# Mutational analysis of a minibinder against a HicB family antitoxin

The starting design is a helical minibinder of 63 residues that rests its first and third helices on the target, a HicB family antitoxin from a type II toxin-antitoxin system of Rhodobacterales.

Target sequence: MLHYPAIVFPADANGLIGVAVPDLLINASGETEYAALADAASIVEELLATLARDGEAFPEPSPSDEVELGNGVLAILSVCHGQAGAHDNETGPMEA

Starting design: QSYSPMEQMNILRDLAGRTESREEYRRIAEGFARENGLSEKMARRAVRNYKRVKKSYEILKRR

Co-folded model of the target and the binder:
Amino acid sequence: MLHYPAIVFPADANGLIGVAVPDLLINASGETEYAALADAASIVEELLATLARDGEAFPEPSPSDEVELGNGVLAILSVCHGQAGAHDNETGPMEA
Amino acid sequence: QSYSPMEQMNILRDLAGRTESREEYRRIAEGFARENGLSEKMARRAVRNYKRVKKSYEILKRR
Repeated sequence: MLHYPAIVFPADANGLIGVAVPDLLINASGETEYAALADAASIVEELLATLARDGEAFPEPSPSDEVELGNGVLAILSVCHGQAGAHDNETGPMEA
Repeated sequence: QSYSPMEQMNILRDLAGRTESREEYRRIAEGFARENGLSEKMARRAVRNYKRVKKSYEILKRR
């Protein structure tokens, strides 16, 4: 499980809450902070799965105190990647 | 013109999608950041992670 610092922004003029993950240059949004963070986690998990398939290293999470927050607040985005349990098609426990 | 952190990330990611090499991206991204008040630290990190940023672009483009 990896932990990336994320920035949660105040709701915009339309009431949408934004989340940025600077180490991966992704952004997400939602009608609530929880929904925005879930959207961010989904995007990050897809990215990390793609990197794993391609044999690419994952970007190292930045220290939280080095993240420029602007008008946002810090959150920690915890995501799973490439774990055996993360891919149902592996149902591979049957190899034994 | 001032860009929010989220706008800066979108710009840097889109620029990566439009380039074919890290060297091309470095010139464009760092130059753009310097001239437009984006975080140069963010731009340098994006260049270092060019292949990964391009993958982020492809994933977000589909959404």

Binder helix 1 lies against the target's strands, around F9 and L25 to N27. Helix 3 covers target L24, L25, I43, L47 and L51 and forms salt bridges with nearby acidic residues. All structures and changes in binding described here are computational predictions, with no measurement to confirm them. Each step mutates the parent, meaning the best design so far.

## 1. R62->M

Binder R62, at the end of helix 3, forms a salt bridge with target E46. The predicted interaction between the target and the R62->M variant is essentially unaffected. Methionine finds no lasting contact, which suggests that the bridge is worth little. The parent is retained.

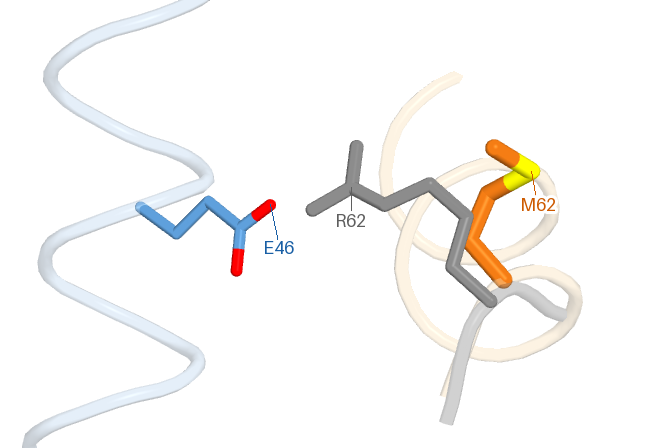
R62->M near target E46, with the old side chain in gray, the new one in orange and target residues in blue. Dashes in these pictures mark polar contacts in a single prediction; the discussion ignores those that don't recur across predictions.

## 2. M9->Q, R52->Y and V53->I

In helix 1, M9 touches target A20, V21, P22, L25 and I26. In helix 3, R52 lies against target L51 and P59 and hydrogen-bonds to the A57 backbone, while V53 meets target L25. Should the binder carry all three mutations, its affinity is predicted to rise sharply, and this variant becomes the parent.

Y52 keeps the arginine's contacts and adds packing against target A57 and F58. I53 reaches both L24 and L25, whereas Q9 retains only P22 and L25. Elsewhere, binder S39, N49 and K55 gain polar contacts with target E68, D23 and E56, respectively. Fuller hydrophobic packing by helix 3 is a plausible cause, although no single mutation can be credited.

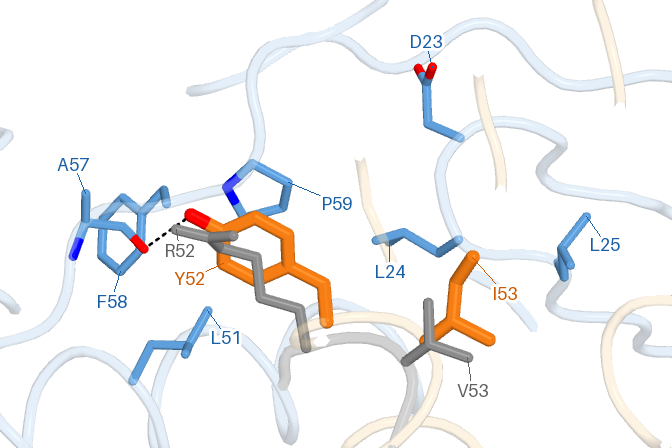
R52->Y and V53->I among target L24, L25, L51 and A57 to P59.

## 3. L15->F

Binder L15, in helix 1, has no stable contact with the target. The prediction places L15->F far above the parent, and the mutation is carried forward. F15 also stays off the target, although binder M6 gains contact with target V19 and binder L60 with target I26. The ring may improve the binder's internal packing, but direct contacts do not explain the gain.

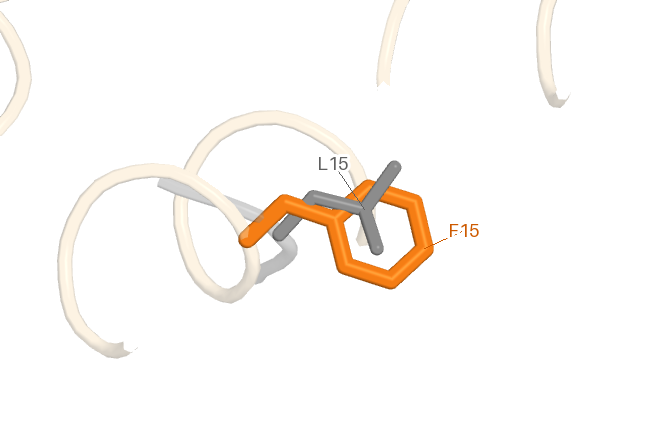
L15->F, with no target residue near enough to be drawn.

## 4. I53->Q

Binder I53 sits against target L24 and L25. The computed verdict on I53->Q is a severely impaired binder, and the mutation is dropped. The variant cannot be placed reliably on the target. A polar amide is probably a poor partner for two leucines.

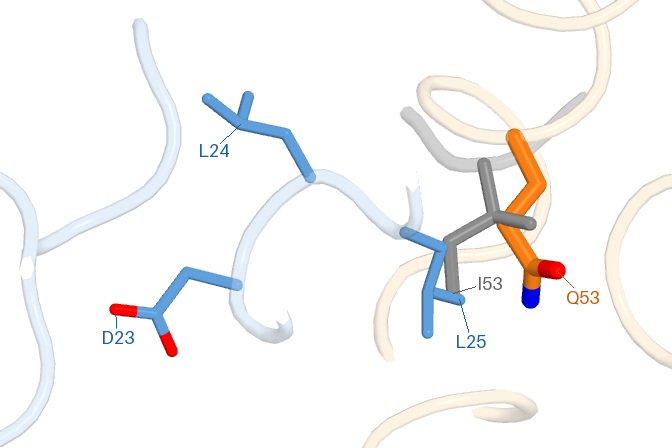
I53->Q beside target D23, L24 and L25.

## 5. M6->F

Binder M6, early in helix 1, touches target F9, G18, V19 and N27, and its backbone hydrogen-bonds to N27. The M6->F mutant is expected to bind less avidly than the parent, so methionine stays. Phenylalanine keeps every contact except V19, perhaps because a rigid ring follows the strand surface less closely than a flexible chain.

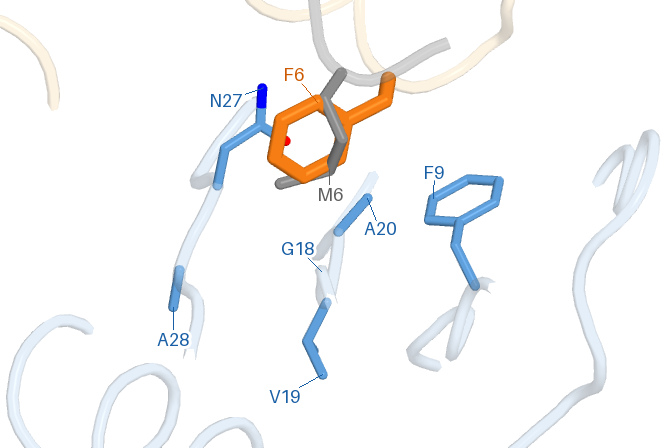
M6->F against target F9, G18, V19 and N27.

## 6. R63->H

The binder's terminal R63 forms a salt bridge with target D39 and leans on I43. The predicted affinity of the R63->H variant decreases greatly, and the parent stands. Histidine only grazes target E46, and binder M6 and L12 lose their contacts with target V19 and L25. A shorter, mostly neutral side chain presumably cannot replace the bridge.

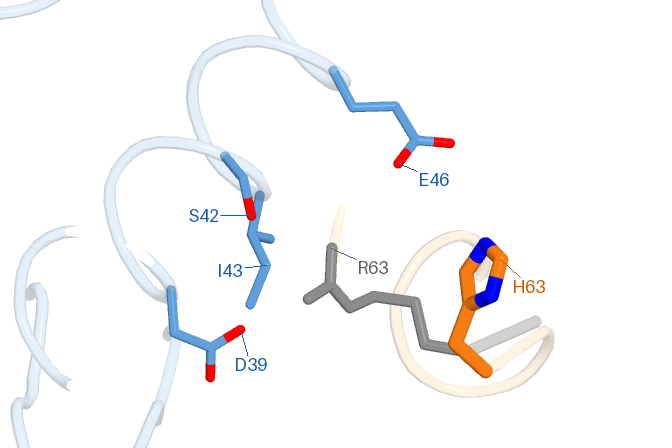
R63->H near target D39, S42, I43 and E46.

## 7. R13->Y, K41->R and M42->F

In helix 1, R13 rests on target L25 and hydrogen-bonds to its backbone. K41 and M42, in helix 3, merely brush target E66 and E68. The modelled interaction suffers badly with these three mutations, and none is kept.

Y13 still touches L25 but lacks the hydrogen bond, R41 remains peripheral, and F42 meets target P22 and L25. Binder M6, L12 and L60 each lose packing, so the new rings may shift how the helices sit, though the individual effects cannot be separated.

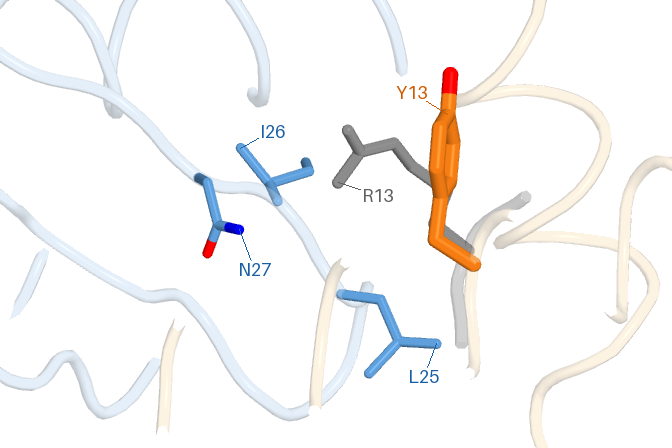
R13->Y beside target L25, I26 and N27.

## 8. R63->Y

This step again replaces binder R63, the partner of target D39 and I43. With tyrosine here, affinity is predicted to fall, and arginine is retained. Y63 makes no persistent contact. Together with the histidine result, this suggests that the site rewards arginine's reach and charge.

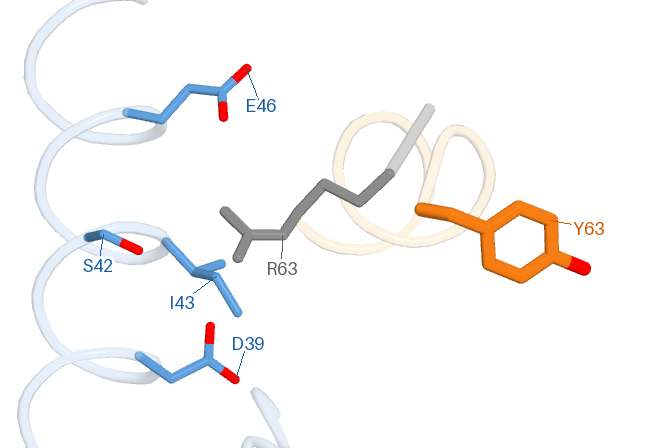
R63->Y near target D39, S42, I43 and E46.

## 9. N10->T, K41->H and I53->W

Binder N10, in helix 1, hydrogen-bonds to target N27, while K41 skims target E66 and I53 contacts target L24 and L25. The calculation puts this variant far below the parent, and it is discarded. No dependable bound arrangement emerges. Tryptophan may crowd the leucines and threonine may miss N27, but neither effect is isolated.

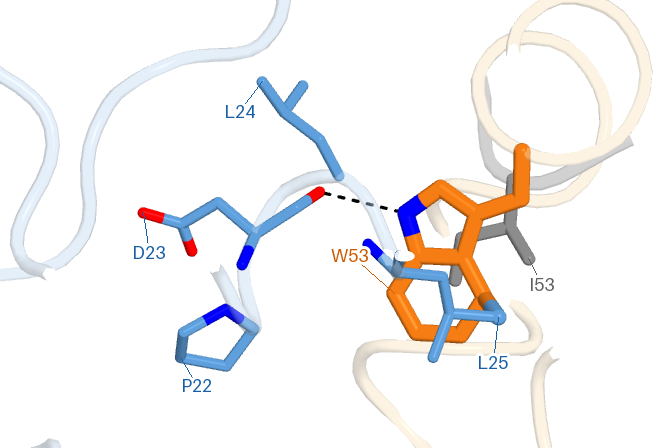
I53->W beside target P22 to L25.

## 10. N10->F

Here binder N10, which hydrogen-bonds to target N27, is mutated alone. The prediction for N10->F is an impaired binder, so the parent is unchanged. The ring lies against N27 without a hydrogen bond, and the bond from the binder's M6 backbone to N27 also disappears. Packing seems a poor substitute for these polar links.

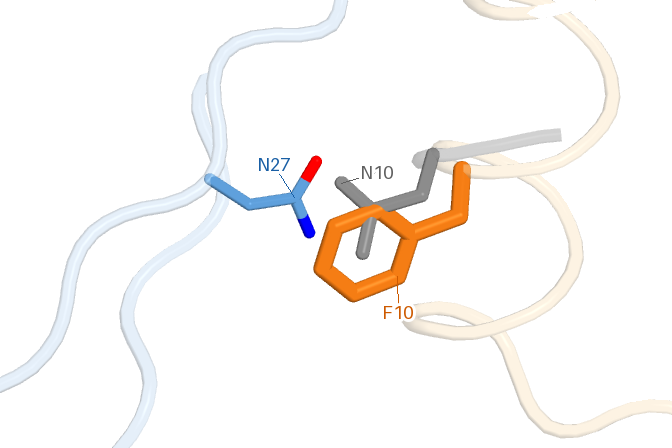
N10->F next to target N27.

## 11. R45->S, I53->F and S56->D

Along helix 3, R45 touches target D23 and bonds to the E66 backbone, I53 meets target L24 and L25, and S56 bonds to the L24 backbone and touches I26. The triple mutant is expected to bind far less avidly than the parent and is set aside. Its position on the target is uncertain. Burying an aspartate near hydrophobic residues could be costly, as could the larger ring or the loss of arginine.

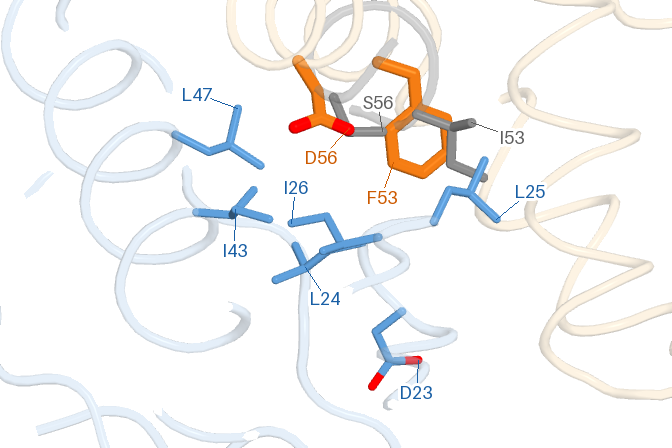
S56->D and I53->F among target D23 to I26, I43 and L47.

## 12. I59->V

Binder I59, late in helix 3, lies against target E46 and L47. The predicted affinity of the I59->V variant is roughly maintained, and the parent keeps isoleucine. Valine touches the same residues, and binder R63 gains a salt bridge with E46. The extra carbon of isoleucine appears dispensable.

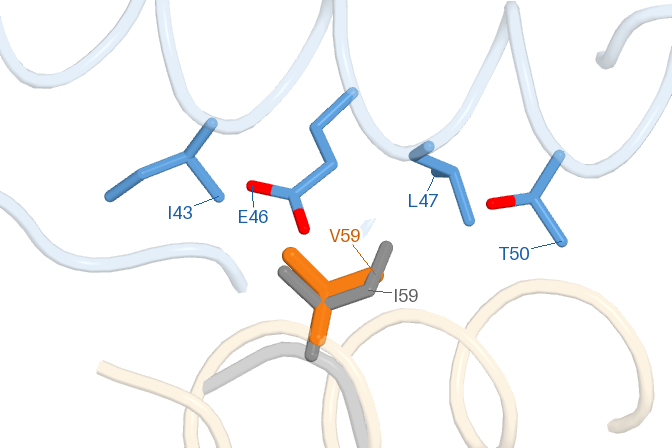
I59->V against target I43, E46, L47 and T50.

## 13. S56->T

Binder S56 hydrogen-bonds to the backbone of target L24 and touches I26. The modelled interaction benefits from S56->T, and the variant becomes the parent. Threonine keeps the I26 contact but loses the hydrogen bond, and binder M6, L12 and L60 shed some packing. Its methyl group may suit the hydrophobic surroundings, but the contacts do not account for the improvement.

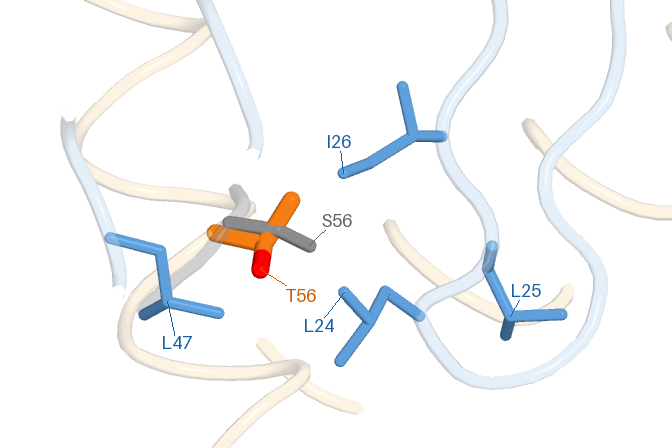
S56->T among target L24, L25, I26 and L47.

## 14. Y52->L

Binder Y52 covers target L51, A57, F58 and P59 and bonds to the A57 backbone. Should the binder carry Y52->L, its computed affinity drops steeply, so tyrosine stays. Leucine contacts target L24, L47, L51 and P59 but leaves A57 and F58, and binder K55 loses its bridge to target E56. Engaging this loop seems to matter more than hydrophobicity alone.

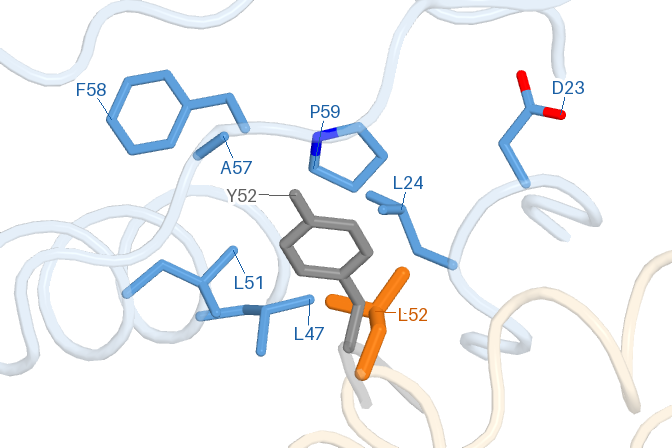
Y52->L among target L24, L47, L51 and A57 to P59.

## 15. Q9->N, Y52->E and T56->N

In the parent, Q9 touches target L25 and hydrogen-bonds to N27 and the I26 backbone. Y52 spans target L51 and A57 to P59, and T56 meets I26. The triple mutant is predicted to rank far below the parent and is not kept.

N9 preserves the glutamine's contacts, E52 holds only L51 and P59, and N56 moves to target L47. The loss of A57 and F58 echoes the leucine variant, making position 52 a likely, though unproven, contributor.

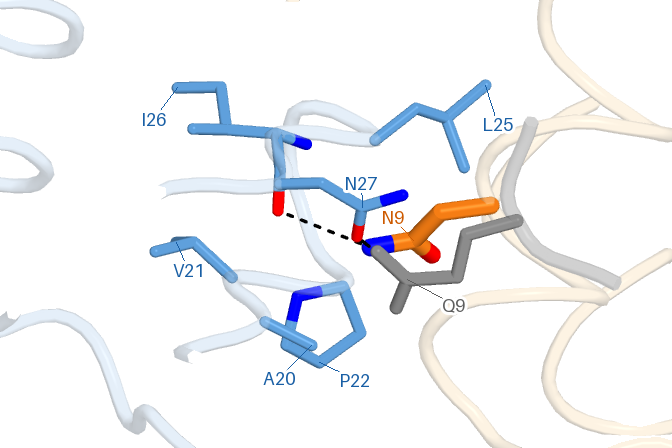
Q9->N near target A20 to P22 and L25 to N27.

## 16. N10->L

Binder N10 still hydrogen-bonds to target N27. The computed verdict on N10->L is a strongly impaired binder, and asparagine remains. Leucine hardly reaches N27, and binder M6 loses both its backbone bond to N27 and its contact with G18. A new bond from binder R13 to N27 apparently fails to compensate.

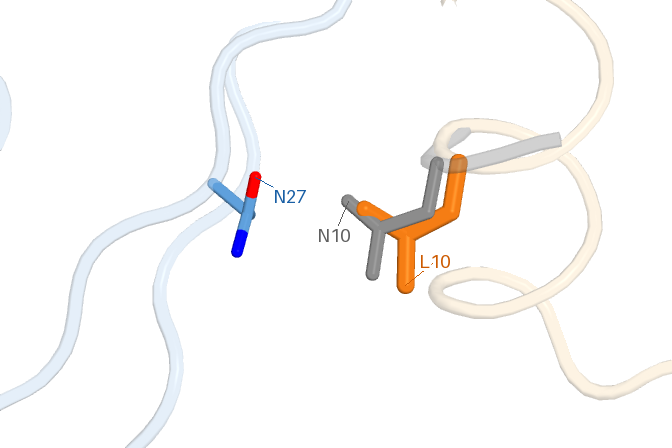
N10->L next to target N27.

## 17. R13->S

Binder R13 touches target L25 and bonds to its backbone. The R13->S mutant is expected to bind about as well as the parent, which is retained. Serine keeps the L25 contact without the hydrogen bond, so losing that bond alone is unlikely to explain step 7.

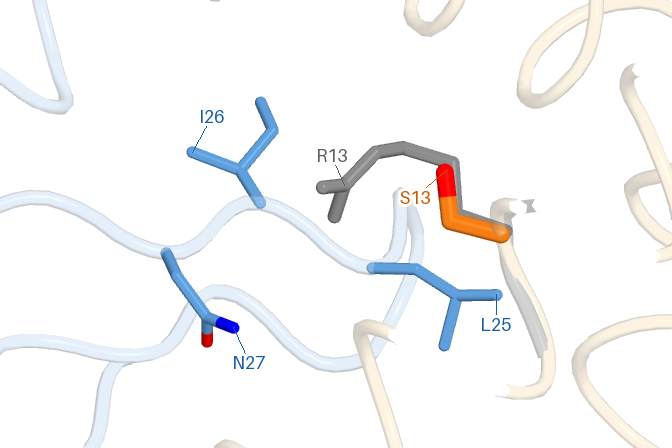
R13->S beside target L25, I26 and N27.

## 18. R62->Y

Binder R62 pairs with target E46. Predicted affinity is about the same with R62->Y, and the mutation is not adopted. Like methionine, tyrosine has no stable target contact, again suggesting that this salt bridge is optional.

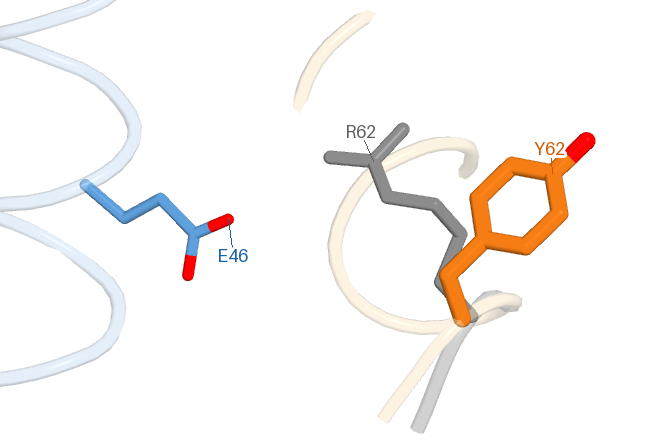
R62->Y near target E46.

## The resulting design and what the target favors

The best design is that of step 13, carrying M9->Q, L15->F, R52->Y, V53->I and S56->T. It is predicted to bind far better than the starting design, and its interface is modelled with confidence.

Final design: QSYSPMEQQNILRDFAGRTESREEYRRIAEGFARENGLSEKMARRAVRNYKYIKKTYEILKRR

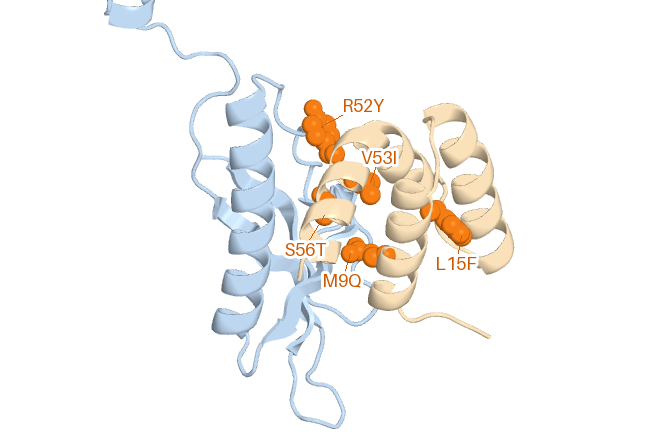
The final complex, with the target in pale blue, the binder in pale orange and the mutated side chains as orange spheres.

On helix 3, the predictions favor tyrosine at binder position 52 to engage target L51 and the A57 to P59 loop, isoleucine at 53 against L24 and L25, and threonine at 56 beside I26. Either isoleucine or valine serves at 59. On helix 1, they favor flexible methionine at 6 and asparagine at 10, which join Q9 in hydrogen bonding around target N27. Phenylalanine is preferred at 15, although it lies off the interface.

Binder positions 13 and 62 tolerate the single mutations tried. Arginine at 63 is favored over histidine or tyrosine, even though it is not a steady contact in the final model. The predictions argue against hydrophobic replacements at 10, phenylalanine at 6, leucine at 52 and glutamine at 53. Large rings at 53 and acids at 52 or 56 also look unfavorable, but they appear only alongside other mutations.